The target is a CYTH domain-containing protein from Priestia.

Target sequence: MPLEEIERVFVVNALPEDLVPFEKKMVYQNYLISTDEKETRIRKQVEEGKEDKCDITIKEGSGLTRKVVKDKINEKTYLELEQSIPEKYEPIIKFRQFFALGNSQVMIDDFVNTKEPLLLAEVEFDTKEEAAEFVPPLWFGKEVTYDENFKNKNLWKKLNRDLTFNK

Starting binder sequence: MIEFVAPLSKKDGVKKLRDNGFIVEYYEDPENDFIEVWIYDVPKDKVQKAEKLILKYFFGDYSKLLR

Predicted structure:
Amino acid sequence: MPLEEIERVFVVNALPEDLVPFEKKMVYQNYLISTDEKETRIRKQVEEGKEDKCDITIKEGSGLTRKVVKDKINEKTYLELEQSIPEKYEPIIKFRQFFALGNSQVMIDDFVNTKEPLLLAEVEFDTKEEAAEFVPPLWFGKEVTYDENFKNKNLWKKLNRDLTFNK
Amino acid sequence: MIEFVAPLSKKDGVKKLRDNGFIVEYYEDPENDFIEVWIYDVPKDKVQKAEKLILKYFFGDYSKLLR
């Protein structure tokens, strides 16, 4: 079933020392098909003490709102799809921590295999009004919600492509 | 434009996409055993069909995942 995702994204320089996450996962993402406005992604989420969760996801749109179709897949299906990506290609690997900040849930992604250190905060909202009213804490940095360079699909492409193959 | 990468062994999929009426170009990298594929000028109402065929021909026939 398609869902609308309403999300603001920020660069983070450092987590405050007194924040305690309520959930933590290692996340692996590869991209199967890309267009200017759509992406098809496979993802594996690994949480200590729990069975791995895998999905295939189509996202359409850019900026604040995106249409999302997500289907659960079993690990066998995930591995078969992953094996159909050329061996030279590596997934985006990120350590995701979840925090409650006031009435909002924030996900902090630490990208462990990008060339430069990168920490992103993603805040999901139920409505556009809540998104507009959200005041980021002072330790959030630059908002990159509309910056295509910070989309995970583009980080994946950058990780894996030589400049000589740009088209 | 639609783009994806796949193992070189799946190159025959390019012909299958072209047989379905799509404008397809590709680049082979035999040293790294892959093919990069681009589909051009896809009408909006044909994008989902192209995506399903890509999954069918290059990714183990998982086209049903894109209902």
């Amino acid at each position: 079933m398609p869902l609308e995702e309403i999300e603001r994204v920020f660069v983070v320089n450092a987590l405050p020392e007194d924040l305690v996450p309520f959930e933590k996962k290692m996340v692996y993402q590869n991209y199967l098909i890309s267009t200017d406005e759509k992406e098809t992604r496979i993802r594996k989420q690994v949480e200590e003490g729990k069975e791995d969760k895998c999905d295939i996801t189509i996202k359409e749109g850019s900026g604040l709102t995106r249409k999302v179709v997500k289907d659960k897949i079993n690990e066998k299906t995930y591995l078969e799809l992953e094996q159909s990506i050329p061996e030279k290609y590596e997934p985006i690997i990120k350590f995701r921590q979840f925090f409650a900040l006031g009435n909002s849930q924030v996900m902090i992604d630490d990208f462990v295999n990008t060339k430069e250190p990168l920490l992103l905060a993603e805040v999901e909202f139920d409505t556009k009004e809540e998104a507009a009213e959200f005041v980021p804490p002072l330790w959030f940095g630059k908002e990159v919600t509309y910056d295509e360079n910070f989309k995970n699909k583009n980080l994946w492409k950058k990780l894996n492509r030589d400049l000589t193959f740009n088209k | 434009m639609i783009e994806f990468v796949a193992p070189l062994s799946k190159k025959d999929g390019v012909k299958k996409l072209r047989d379905n009426g799509f404008i397809v170009e590709y680049y082979e990298d035999p040293e790294n055993d892959f093919i990069e594929v681009w589909i051009y000028d896809v009408p909006k109402d044909k994008v989902q069909k192209a995506e399903k065929l890509i999954l069918k021909y290059f990714f183990g026939d998982y086209s049903k995942l894109l209902r």

All structures and changes in binding described here are computed predictions, not laboratory measurements.

## Step 1: Leu66

The Leu66 to Ile variant is predicted to gain affinity for the target, and it becomes the parent sequence. Both side chains reach target Ile58 from a binder loop, but binder Phe34 now also meets target Phe165, and binder Arg67 forms a salt bridge with target Asp71. Isoleucine, which branches nearer the backbone, may seat the binder's tail more favourably.

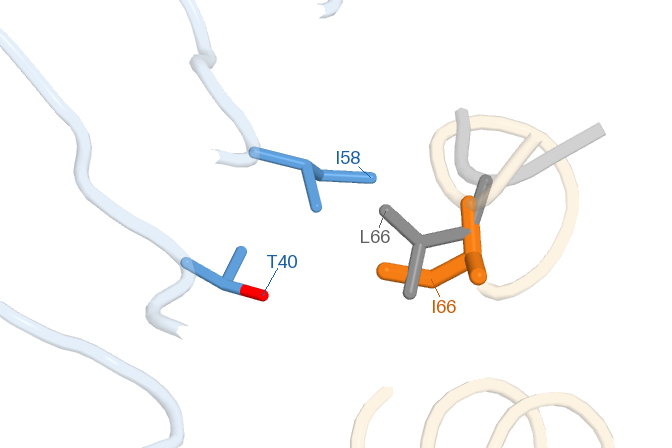
Leu66 to Ile beside target Thr40 and Ile58, with the old side chain gray, the new one orange and target residues blue. In every panel, a dashed line is a polar contact in that particular model; only those that persist from model to model count as bonds in the text.

## Step 2: Ile66

When Ile66 to Met is applied, binding should weaken greatly. Methionine still reaches target Ile58, but packing is lost between binder Phe34 and target Phe165, and between binder Tyr62 and target Glu80. A longer, more flexible side chain perhaps anchors the loop less firmly.

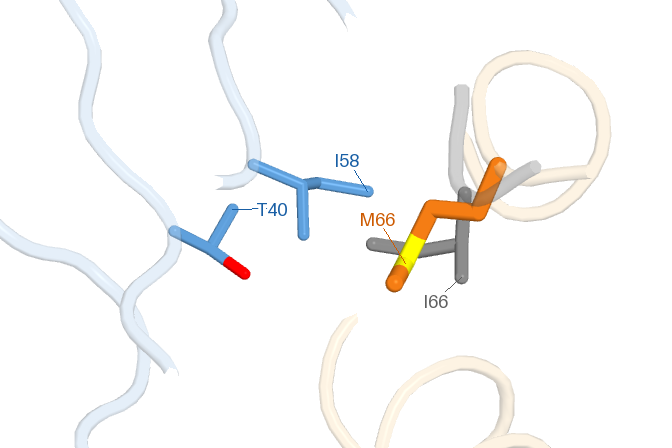
Ile66 to Met beside target Thr40 and Ile58.

## Step 3: Leu55 and Tyr62

For the variant with Leu55 to Ala and Tyr62 to Glu, predicted binding strength shrinks sharply. In the binder's second helix, alanine no longer reaches target Ile33. The loop residue Tyr62 lies against target Thr77, Glu80 and Leu81 and hydrogen-bonds to Glu80, whereas glutamate keeps only the Leu81 packing and brings a like charge near Glu80. Lost packing and repulsion may both contribute.

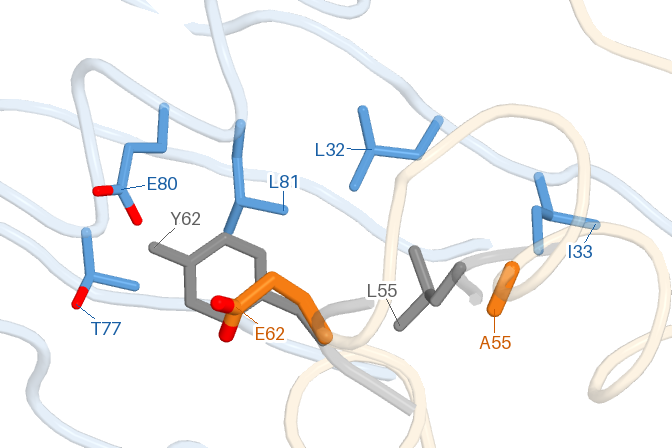
Leu55 to Ala and Tyr62 to Glu, with target Ile33, Thr77, Glu80 and Leu81.

## Step 4: Ile2 and Phe59

The variant combining Ile2 to Val and Phe59 to Tyr is expected to lose affinity. Valine, in the first strand, retains contact with target Thr35. Tyrosine, in a loop, keeps target Leu32 and Ser84 and adds Leu81, while binder Phe34 leaves target Phe165. A hydroxyl may be costly among leucines, although neither replacement is tested alone.

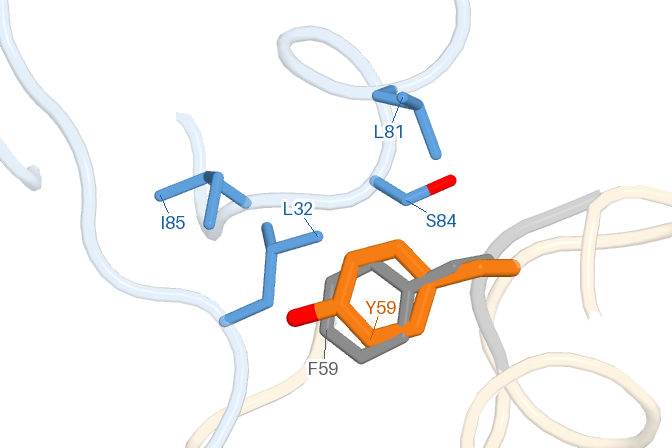
Phe59 to Tyr among target Leu32, Leu81, Ser84 and Ile85.

## Step 5: Val5 and Phe59

When Val5 to Trp and Phe59 to Asn are applied, binding should become much weaker. In the parent sequence, Val5 of the first strand rests against target Pro86 and Tyr89. The variant has no reliable placement, so crowding by tryptophan and the loss of hydrophobic surface at binder position 59 remain conjectures.

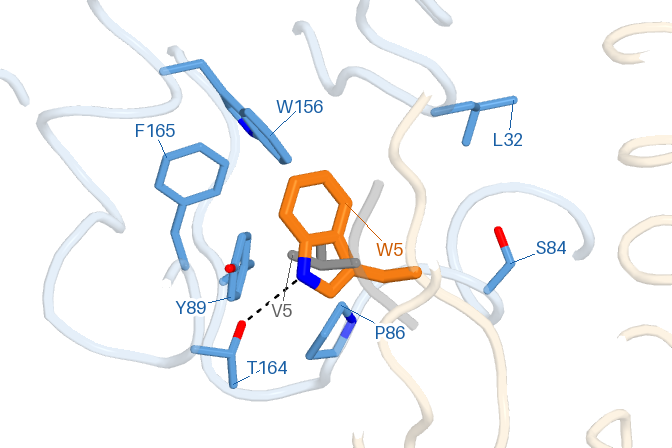
Val5 to Trp near target Pro86, Tyr89, Trp156 and Phe165.

## Step 6: Ile2 and Glu3

With Ile2 to Tyr and Glu3 to Arg, computed binding strength falls steeply. Binder Glu3, in the first strand, normally shares a backbone hydrogen bond with target Ser34 and a salt bridge with target Lys157. Arginine would plausibly repel that lysine, but the bound arrangement is uncertain, and a bulkier neighbour for target Thr35 could also matter.

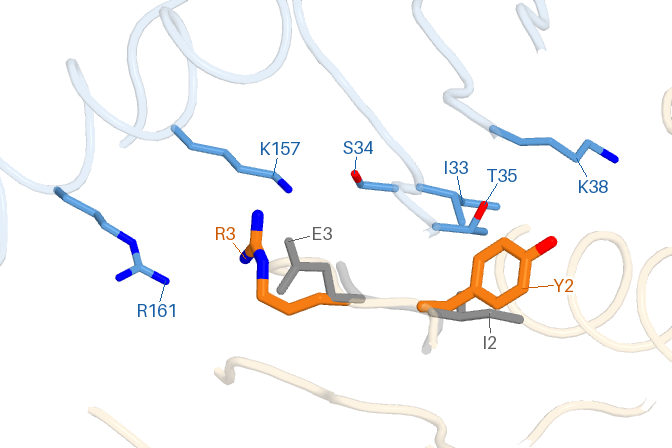
Ile2 to Tyr and Glu3 to Arg, laid onto the parent's pose near target Ser34, Thr35, Lys157 and Arg161.

## Step 7: Phe4 and Arg67

The variant carrying Phe4 to Ile and Arg67 to Val is predicted to lose much of its affinity. Phe4, in the first strand, only grazes target Leu32 and Ile33 and may instead support the binder's fold. Valine cannot reproduce the terminal arginine's salt bridge with target Asp71. No dependable complex emerges, and the two effects cannot be separated.

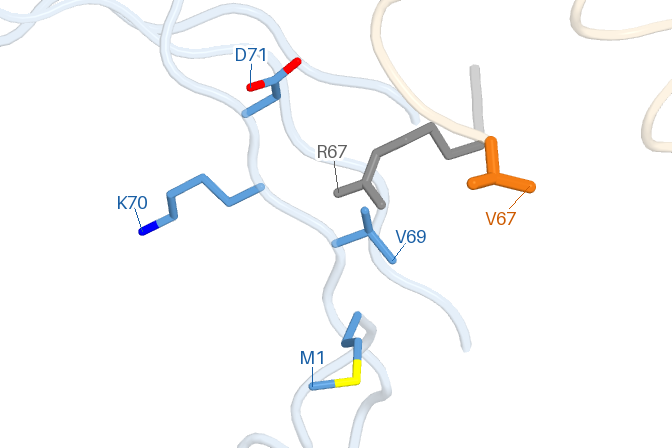
Arg67 to Val near target Met1, Val69, Lys70 and Asp71.

## Step 8: Ile2

When Ile2 to Phe is applied, binding should weaken. The ring keeps target Thr35 and adds Ile33, but binder Glu3 loses its packing against target Ser34, and binder Tyr27 and Phe34 both leave target Phe165. Accommodating the larger side chain may shift the binder's sheet.

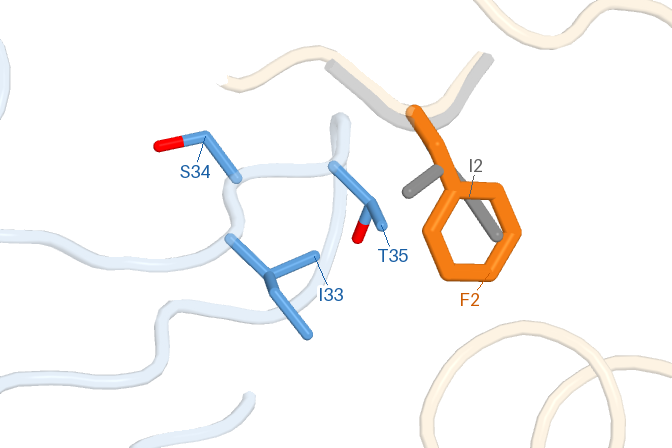
Ile2 to Phe beside target Ile33, Ser34 and Thr35.

## Step 9: Lys44

For the Lys44 to Asn variant, modelled binding strength shrinks. Neither residue steadily touches the target from this position in the second helix. Binder Tyr27 and Phe34 nevertheless lose target Phe165, and binder Arg67 loses its salt bridge with target Asp71. Local contacts do not explain these changes.

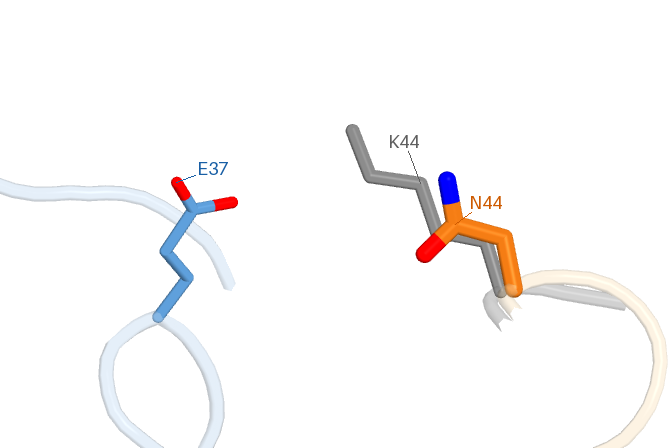
Lys44 to Asn, shown with target Glu37.

## Step 10: Glu3 and Arg67

The variant with Glu3 to Gln and Arg67 to His is expected to suffer a large loss of affinity. Glutamine preserves the backbone hydrogen bond to target Ser34, but neither the packing there nor the salt bridge with target Lys157. Histidine touches target Val69 instead of pairing with Asp71. Binder Tyr27 and Phe34 also lose target Phe165 and Thr164, respectively. Removing the charge pairs is a likely cause, though their shares are unknown.

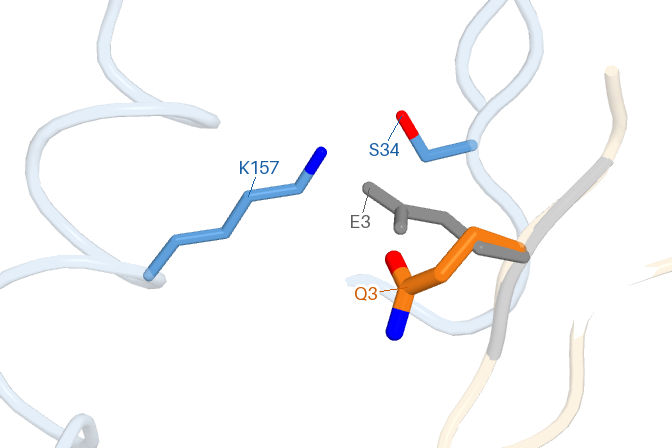
Glu3 to Gln beside target Ser34 and Lys157.

## Step 11: Phe59

When Phe59 to Gln is applied, binding should weaken markedly. Glutamine still meets target Leu32 and Ser84, and even hydrogen-bonds to the Leu32 backbone, but binder Glu51 and Leu55 lose contact with target Ile33. The new polar interaction apparently cannot compensate for a hydrophobic ring that may help seat the adjacent helix.

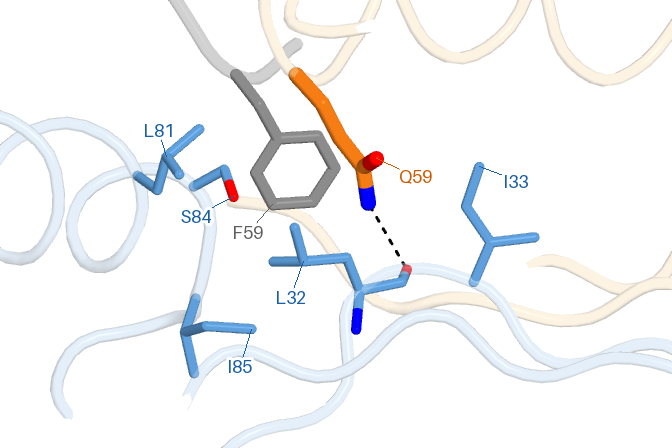
Phe59 to Gln among target Leu32, Ile33, Leu81 and Ser84.

## Step 12: Glu3

For the Glu3 to Ile variant, predicted binding strength drops sharply. Its position on the target is unresolved, but isoleucine cannot form a salt bridge with target Lys157. Because this replacement is made alone, it gives the clearest indication that the glutamate side chain matters, beyond its backbone pairing with target Ser34.

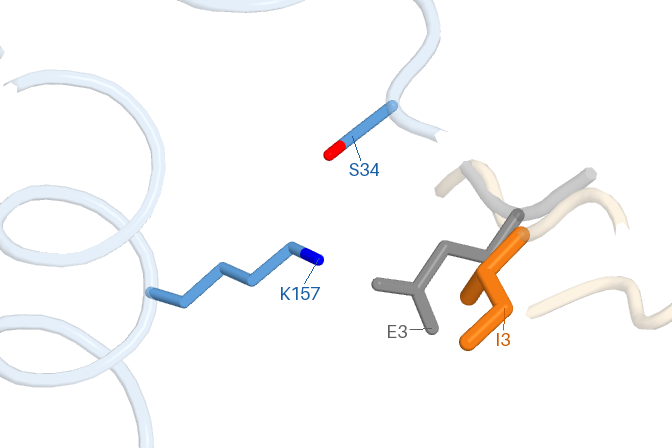
Glu3 to Ile beside target Ser34 and Lys157.

## Step 13: Glu3 and Ile66

The variant pairing Glu3 to Gln with Ile66 to Thr is predicted to have far lower affinity. It removes the charge facing target Lys157 and makes the partner of target Ile58 more polar. Either could be harmful, but the complex is too uncertain to show new contacts.

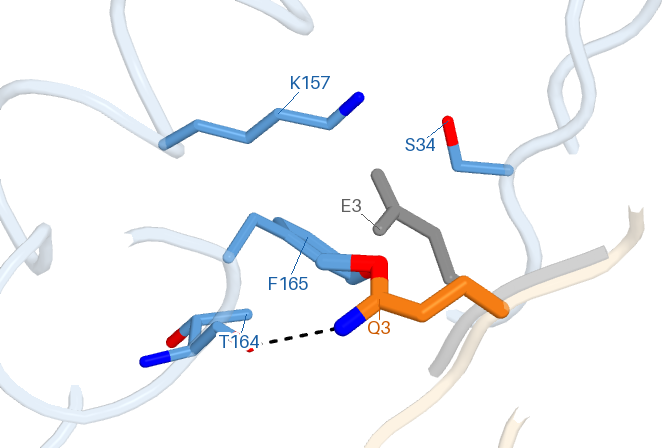
Glu3 to Gln with target Ser34, Lys157, Thr164 and Phe165.

## Step 14: Tyr62

When Tyr62 to His is applied, binding should strengthen, and the replacement joins Ile66 in the parent sequence. Histidine gives up packing against target Thr77 and Glu80 but keeps the Glu80 hydrogen bond and the Leu81 contact. Binder Asn32 gains a hydrogen bond to target Lys88, and binder Arg67 settles against target Asp71, while binder Tyr27 leaves target Phe165. A compact ring that donates a hydrogen bond may fit this partly acidic target helix better.

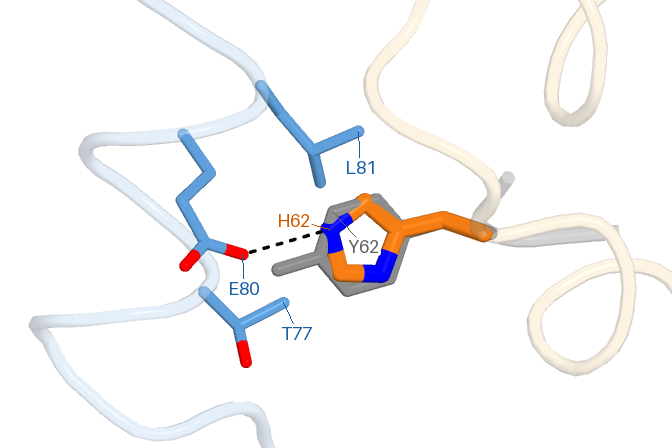
Tyr62 to His beside target Thr77, Glu80 and Leu81.

## Step 15: Pro7

For the Pro7 to Asn variant, computed binding strength grows, and the replacement is carried forward. In the first strand, proline's contact with target Ser84 gives way to a hydrogen bond with the backbone of target Gln83. Proline cannot donate such a bond, which may explain the gain, even though the binder contacts just acquired at Asn32 and Arg67 disappear.

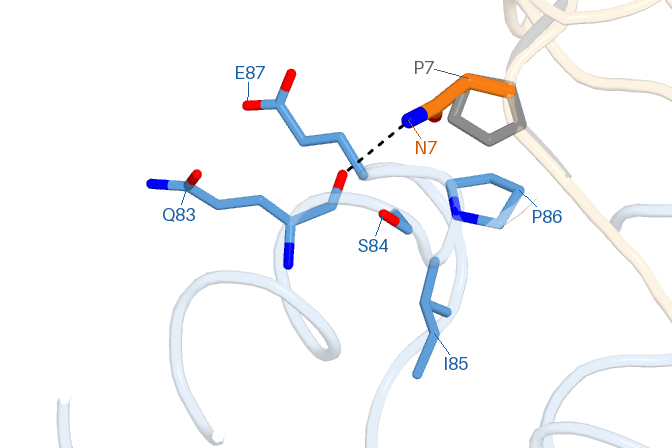
Pro7 to Asn near target Gln83, Ser84 and Pro86.

## Step 16: Val5

The Val5 to Pro variant is expected to lose a great deal of affinity. No trustworthy bound structure shows what replaces valine's contacts with target Pro86 and Tyr89. Proline lacks an amide hydrogen and restricts the backbone, so it probably distorts the first strand.

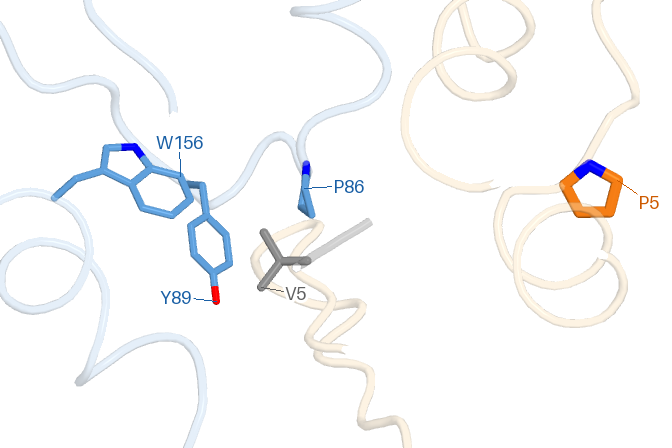
Val5 to Pro, laid onto the parent's pose near target Pro86, Tyr89 and Trp156.

## Step 17: Val5 and Trp38

When Val5 to Pro is combined with Trp38 to Phe, binding should weaken severely. Trp38, in the third strand, has no persistent target contact in the parent sequence, and the variant cannot be placed reliably. Proline alone already causes a large predicted loss, leaving the effect of phenylalanine unknown.

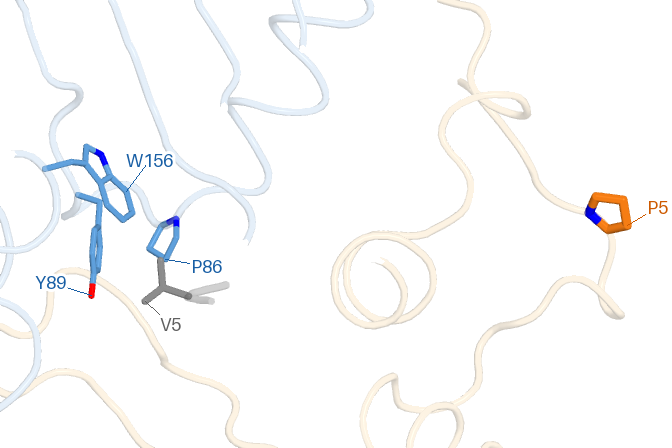
Val5 to Pro in the double variant, laid onto the parent's pose near target Pro86, Tyr89 and Trp156.

## Step 18: Phe34 and Lys64

With Phe34 to Ile and Lys64 to His, predicted binding strength grows, and both replacements are retained. In the third strand, isoleucine keeps target Pro86 and Tyr89 and exchanges Thr164 for the more hydrophobic Leu163. Binder loop position 64 makes no lasting target contact before or after. Improved hydrophobic packing is plausible, but neither replacement can be credited alone.

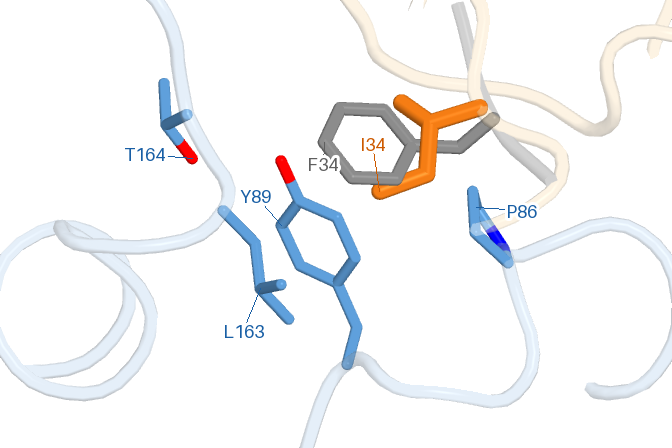
Phe34 to Ile among target Pro86, Tyr89, Leu163 and Thr164.

## What the predictions favour

The best design, predicted to bind far better than the start, carries Pro7 to Asn, Phe34 to Ile, Tyr62 to His, Lys64 to His and Leu66 to Ile.

Final binder sequence: MIEFVANLSKKDGVKKLRDNGFIVEYYEDPENDIIEVWIYDVPKDKVQKAEKLILKYFFGDHSHLIR

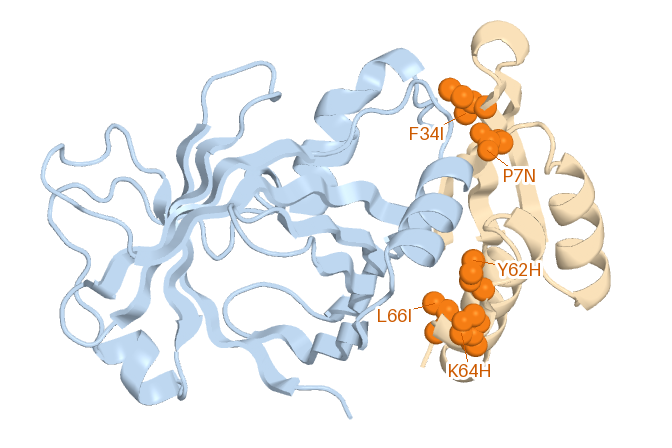
The final complex, with the target pale blue, the binder pale orange and side chains that differ from the start as orange spheres.

In the binder's sheet, the predictions favour an acidic Glu3, pairing with the backbone of target Ser34 and the charge of Lys157. Modest, branched hydrophobic residues accompany it: Ile2 against target Thr35, and Val5 and Ile34 against target Pro86 and Tyr89. A polar Asn7 reaches the backbone of target Gln83.

From the binder's second helix, Glu51, Ile54 and Leu55 cover target Ile33, with Glu51 also pairing with target Lys38. In the following loop, the predictions favour a nonpolar ring at position 59 for target Leu32 and Ser84, histidine at 62 for target Glu80 and Leu81, aliphatic Leu65 and Ile66 for target Ile56 and Ile58, and a positive Arg67 for target Asp71.

Single replacements argue against phenylalanine at binder position 2, isoleucine at 3, proline at 5, asparagine at 44, glutamine at 59 and methionine at 66. Every variant that replaces Glu3, Val5 or Phe59 is predicted to bind less well, making these the first binder residues to preserve.